Engineer: The target is an archaeal rhodanese-like domain-containing protein.

Target sequence: MTSFPIITAEELRGRLYSRQNILILDTNEKEYYDNGHIPGAKHLPYQGMVMELRKMNIPKNMEVITYCKNSMCTACHIAAEKLKILGYTNIKILVEGTDGWAKAGFRLEK

Starting minibinder: VRLDIKALNGSRRRRRRAERRARRILRKHVYRILRKFRERKRRASPNEPTLYKARIRDGGRTYYVLAFLDKGGISLLFVDLEPDVDVRVPV

Computed backbone of the complex, before any changes:
């Protein structure tokens, strides 16, 4: 199975500062999302995400970044696979998750 | 093997249909999926989670099933455009 492109916390922060048109998906459980998520991230766990994505009306070529807690969790990889099957063409994973974001010194929003 | 099958959304009728379909398909393919997952797990880097994507042709349709570890067991997830079906393989 082919891996998705990886984005680093530094690269993602750069995209946020340059106000690029991206979709950031926090695939953690709600409790983790509420306790801290990457600025601008939407909560969208892989369970039930197909229905929620349809409501959002996101262009299939938009850059979509998925993440979860850290490099050992699977949720963001599962979400990326579902996005691919749904026809999204520009998917990246922040494998470091919120743990890596915080370790890089970047602030989480509530 | 014992399978705990749950459709994640849709009407009651749609969920029951999806669960029956998932059970029918997995009855034929689950052992192969689990074997492939275990092979991939043995080769996996310690720095990344193990995920296996099975492509299954059955009855003229193609289905996609993801296998991964979840809370001490293996989970299988149907990820096509039908109601999502989550399957737990009990320990």
């Amino acid at each position: 199975m082919t891996s998705f492109p990886i984005i680093t916390a530094e690269e993602l922060r750069g995209r946020l500062y340059s106000r690029q048109n991206i979709l950031i998906l926090d695939t953690n459980e709600k409790e983790y999302y509420d306790n801290g998520h990457i600025p601008g991230a939407k909560h969208l766990p892989y369970q039930g995400m197909v229905m929620e994505l349809r409501k959002m009306n996101i262009p299939k070529n938009m850059e979509v970044i998925t993440y979860c807690k850290n490099s050992m969790c699977t949720a963001c990889h599962i979400a990326a696979e579902k996005l691919k099957i749904l026809g999204y063409t520009n998917i990246k994973i922040l494998v470091e998750g919120t743990d890596g974001w915080a370790k890089a010194g970047f602030r989480l929003e509530k | 093997v014992r399978l705990d099958i749950k459709a994640l959304n849709g009407s009651r009728r749609r969920r029951r249909r999806a669960e029956r379909r998932a059970r029918r398909i997995l009855r034929k393919h689950v052992y192969r999926i689990l074997r492939k997952f275990r092979e991939r797990k043995r080769r996996a880097s310690p720095n990344e989670p193990t995920l296996y994507k099975a492509r299954i042709r059955d009855g003229g349709r193609t289905y996609y099933v993801l296998a991964f570890l979840d809370k001490g067991g293996i989970s299988l997830l149907f990820v096509d455009l039908e109601p999502d079906v989550d399957v737990r393989v009990p320990v």

Analyst: All structures and binding outcomes here are computational predictions, not assay results.

Engineer: With the P46Y+L51N mutant, does the binder become less sticky toward the target?

Analyst: Yes, it is predicted to be less sticky, so the starting design remains our template. Binder loop residue Leu51 rests on target Met1 and His77, whereas polar Asn51 meets Ile78. Position 46 grazes target Met72 either way. Losing hydrophobic contact may hurt, but neither mutation is isolated.

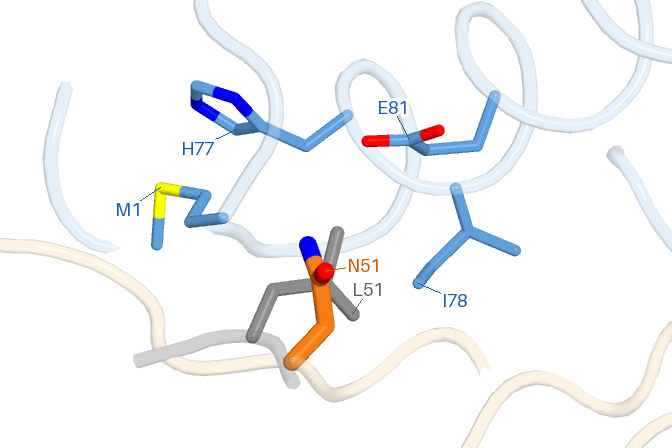
L51N near target Met1, His77, Ile78 and Glu81, with the old side chain gray, the new one orange and target residues blue. Throughout, dashed lines are the polar contacts of just the one model drawn; only those that persist from model to model count as bonds in the text.

Engineer: What does A54E+L66F do to binding?

Analyst: It greatly strengthens predicted binding and becomes the template. Strand position 54 makes no lasting target contact before or after. On the next strand, Phe66 keeps leucine's contact with target Glu81 but loses Ile78. Binder Phe68, Leu81 and Asp84 gain target Thr74, Ile85 and Val50, respectively. The pair may seat the sheet better.

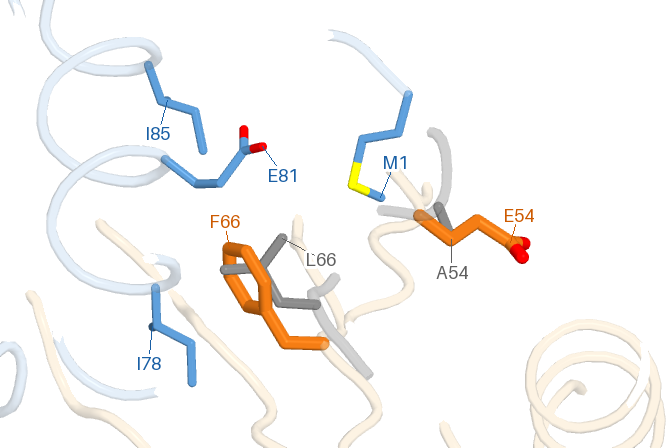
A54E+L66F with target Met1, Ile78, Glu81 and Ile85.

Engineer: Would L8T+D84T strengthen the binder's grip?

Analyst: No, the modelled grip is far weaker. Binder Leu8 lies against target Gln47, which Thr8 only brushes. Binder Asp84 nestles against target Gly48 and Val50 and forms a salt bridge with Lys82. Neutral Thr84 instead hydrogen-bonds to that lysine and the Gln47 backbone. Lost packing or lost charge pairing could be responsible.

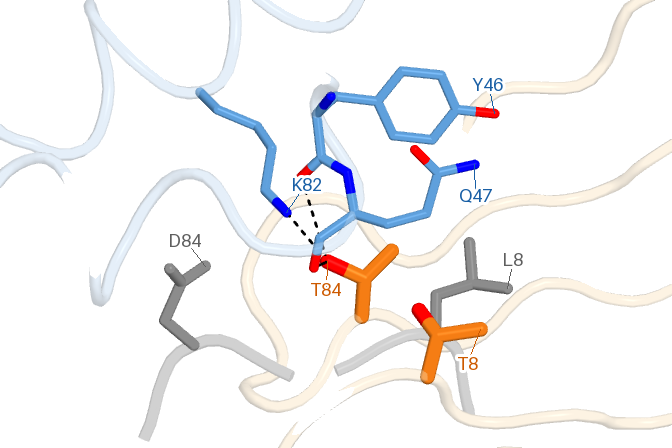
L8T+D84T with target Tyr46, Gln47 and Lys82, the old binder overlaid on the new pose.

Engineer: Does F66Y+L77M make the binder less sticky?

Analyst: Yes, far less, by prediction. These strand positions keep their target partners, Glu81 for 66 and Tyr46 for 77, while binder Leu81 loses target Ile85. The added hydroxyl or the flexible methionine may fit poorly, but the contacts hardly explain so large a drop.

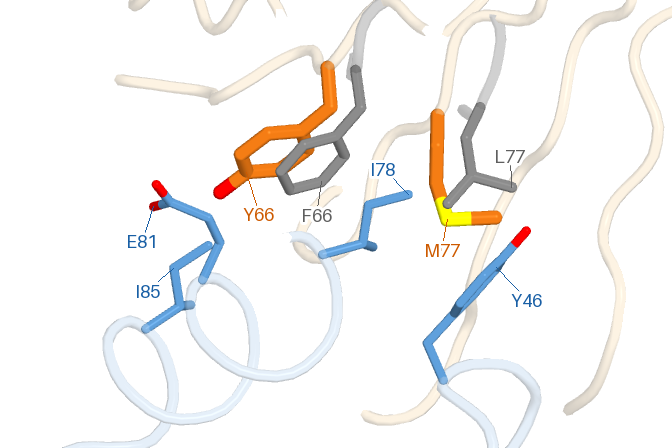
F66Y+L77M with target Tyr46, Ile78, Glu81 and Ile85.

Engineer: How does E82D affect binding?

Analyst: Predicted binding holds steady, so the template stays. Neither acid makes lasting target contact from this binder loop.

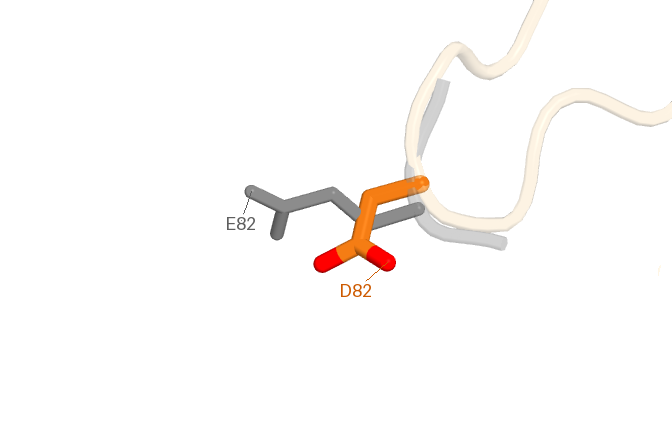
E82D, with no target residue close enough to draw.

Engineer: Would K53E tighten the grip?

Analyst: No, it greatly weakens the computed grip. Binder strand residue Lys53 lies against target Glu81 and forms a salt bridge with it. Glu53 puts two negative charges together, probably turning attraction into repulsion.

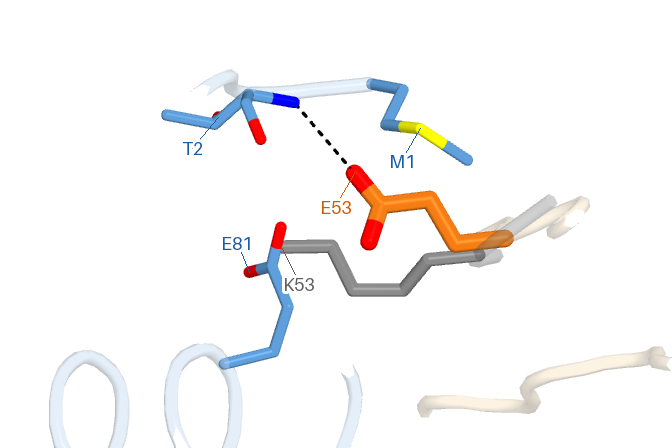
K53E with target Met1, Thr2 and Glu81.

Engineer: Is the K53M mutant less sticky?

Analyst: No, it is predicted to be stickier and becomes the template. Met53 still leans on target Glu81, and binder Phe66 gains target Ile78. The salt bridge therefore seems dispensable when an uncharged side chain can pack there without repulsion.

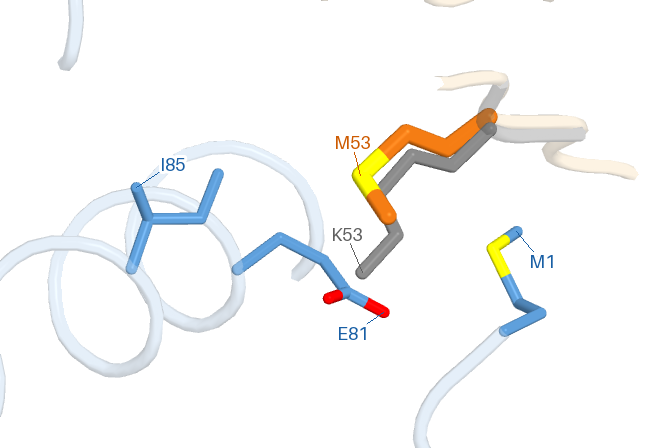
K53M with target Met1, Glu81 and Ile85.

Engineer: What does D84M do to binding?

Analyst: It sharply weakens predicted binding. In this template, binder Asp84 touches target Gly48 and Val50 and hydrogen-bonds to the Met51 backbone. Met84 instead settles against target Tyr46 and Lys82. This suggests the site prefers a small carboxylate that can accept backbone hydrogen bonds, consistent with the threonine mutant.

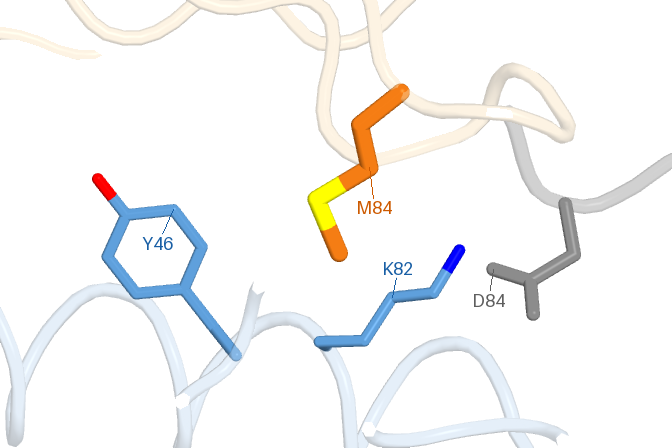
D84M with target Tyr46 and Lys82, the old binder overlaid on the new pose.

Engineer: Would E82D strengthen this template's grip?

Analyst: No, modelled binding stays roughly where it was. Both acids still lack a steady target partner, and the binder keeps Glu82.

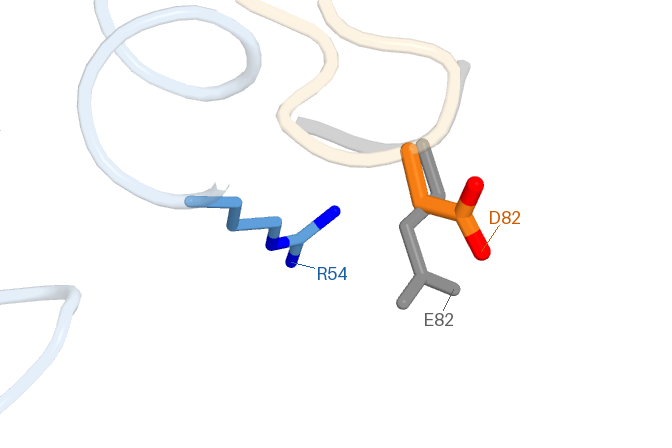
E82D with target Arg54.

Engineer: With P83I, does the binder become less sticky?

Analyst: No, it is expected to be stickier, and it becomes the template. Strand residue Pro83 has no steady contact, and Ile83 only skims target Met51. However, binder Asn9, Phe66 and Glu82 gain target Gly48, Lys82 and Val50, respectively, although binder Asp84 loses some packing. Removing proline's backbone constraint may let its neighbors settle differently.

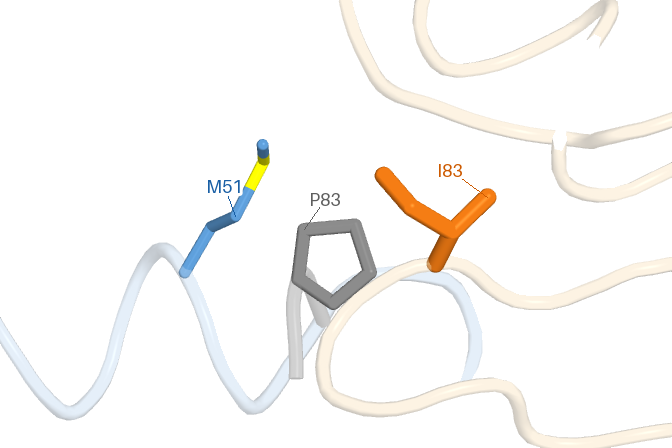
P83I with target Met51, the old binder overlaid on the new pose.

Engineer: What happens to binding with L81A?

Analyst: Predicted binding weakens. Binder loop residue Leu81 only grazes target Val50, but with alanine that touch disappears, and binder Glu82 loses target Val50 and Met51. Leucine's bulk may help position the loop.

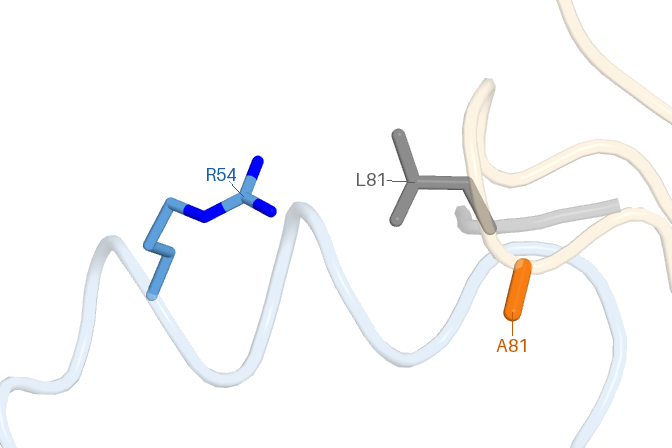
L81A with target Arg54.

Engineer: Would N47D improve the grip?

Analyst: No, the computed grip is about the same, so Asn47 stays. Either loop residue merely brushes target Ser71 and Met72, neither of which offers a countercharge.

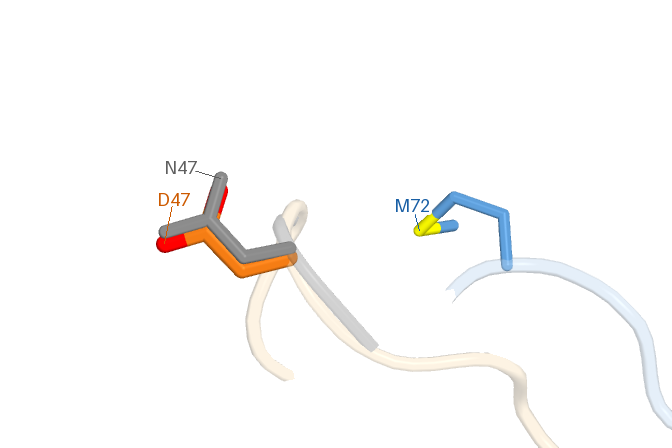
N47D with target Met72.

Engineer: Does T50Y leave the binder less sticky?

Analyst: No, it is predicted to be about equally sticky, and Thr50 stays. This loop position trades a faint touch on target Thr74 for one on Met1. Binder Pro49 gains target Ser71 but loses Cys73 and Thr74, so gains and losses may cancel.

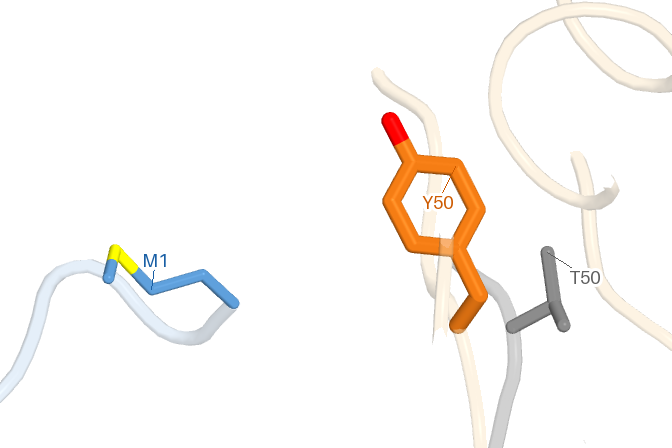
T50Y with target Met1.

Engineer: What does E82D do with Ile83 in place?

Analyst: Nothing notable; predicted binding holds steady and the template is unchanged. Binder Glu82 now lies against target Val50, Met51 and Arg54, forming a salt bridge with the arginine. Aspartate preserves all of this, so either length seems adequate.

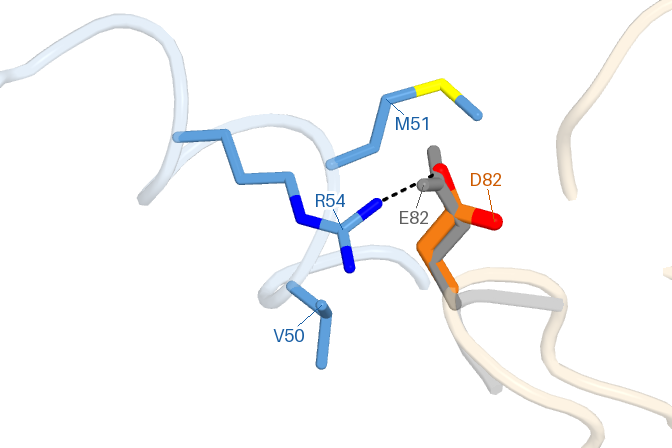
E82D with target Val50, Met51 and Arg54.

Engineer: Would M53A+F68I strengthen the grip?

Analyst: No, modelled binding stays roughly level, and the pair is not kept. The pose shifts: binder position 53 moves from target Met1, its partner in this template, to Glu81, while strand position 68 moves from target Ile78 to Thr74. Repositioning may compensate for the smaller side chains.

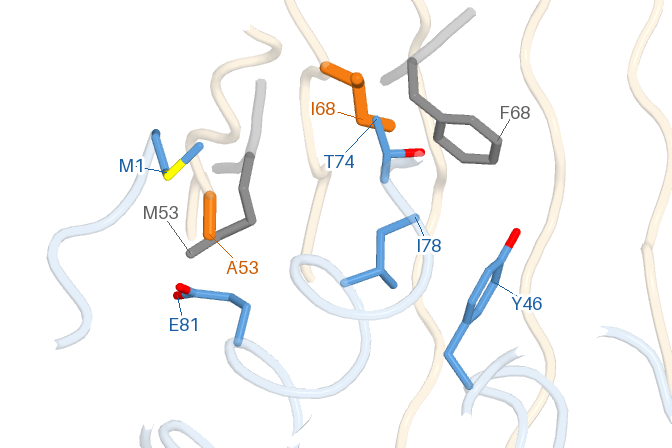
M53A+F68I with target Met1, Tyr46, Thr74, Ile78 and Glu81.

Engineer: Is the binder less sticky with L77N?

Analyst: Yes, according to the prediction. Both strand residues contact target Tyr46, but an amide probably suits that aromatic ring less well than leucine does. Binder Glu82 also loses target Val50 and Met51.

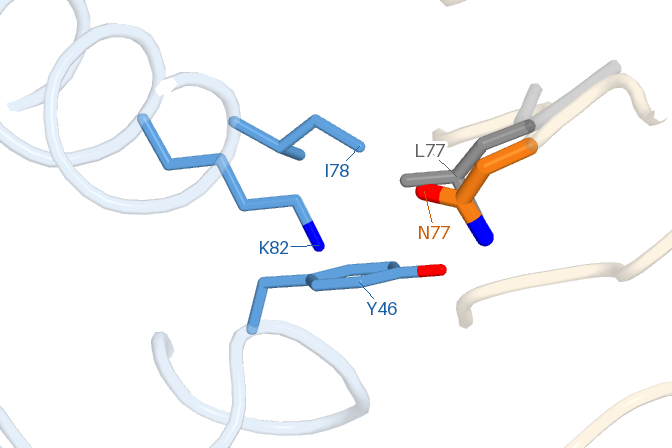
L77N with target Tyr46, Ile78 and Lys82.

Engineer: What does T50Q+F66M do to binding?

Analyst: It greatly weakens predicted binding. Gln50 loses threonine's light touch on target Thr74, and binder Pro49 loses target Met72 and Cys73. Met66 reaches target Ile78, Glu81 and Lys82, just as phenylalanine does. Either the disturbed loop or the loss of a rigid, flat ring could be the cause.

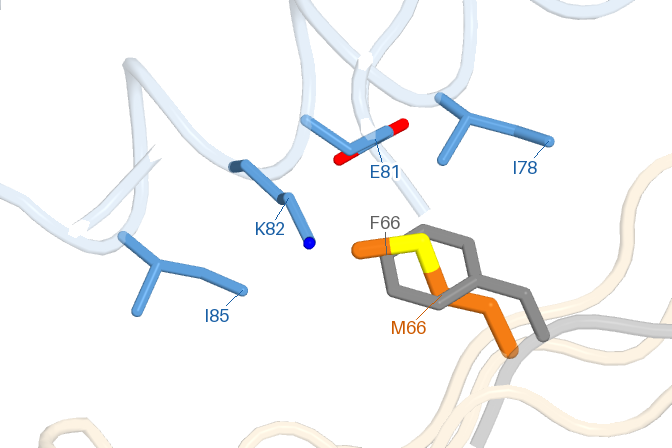
F66M with target Ile78, Glu81, Lys82 and Ile85.

Engineer: Which design comes out best overall?

Analyst: The one carrying K53M+A54E+L66F+P83I. It is predicted to bind far better than the start, with a confidently modelled interface.

Final sequence: VRLDIKALNGSRRRRRRAERRARRILRKHVYRILRKFRERKRRASPNEPTLYMERIRDGGRTYYVFAFLDKGGISLLFVDLEIDVDVRVPV

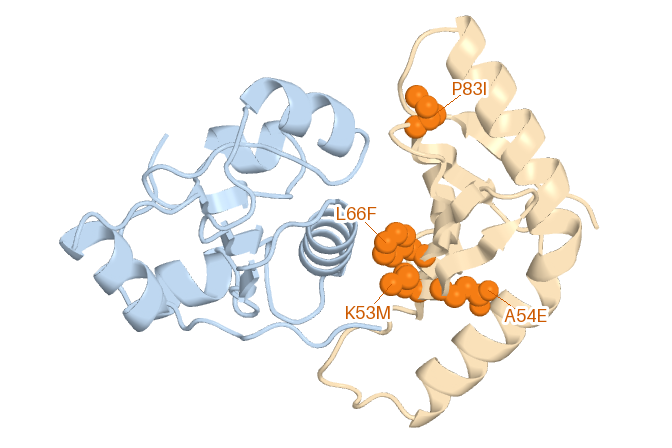
The final complex, with the target pale blue, the binder pale orange and side chains that differ from the start as orange spheres.

Engineer: What does this target want from a binder?

Analyst: The predictions favor nonpolar cover along the target helix from Thr74 to Ile85, supplied by binder Pro49, Leu51, Tyr64, Phe66 and Phe68, plus Leu77 against target Tyr46. Phenylalanine looks preferable at binder position 66, though that evidence comes only from paired mutations. Methionine is favored at 53, while leucine at 81 and isoleucine at 83 seem to help indirectly.

They also favor acids beside that patch: binder Asp84 near target Lys82 and the backbone around Gly48, and glutamate or aspartate at binder position 82 facing target Arg54. They argue against a negative charge beside target Glu81 and, in the binder, against asparagine at 77, trimming Leu81 to alanine, or giving up the Asp84 carboxylate.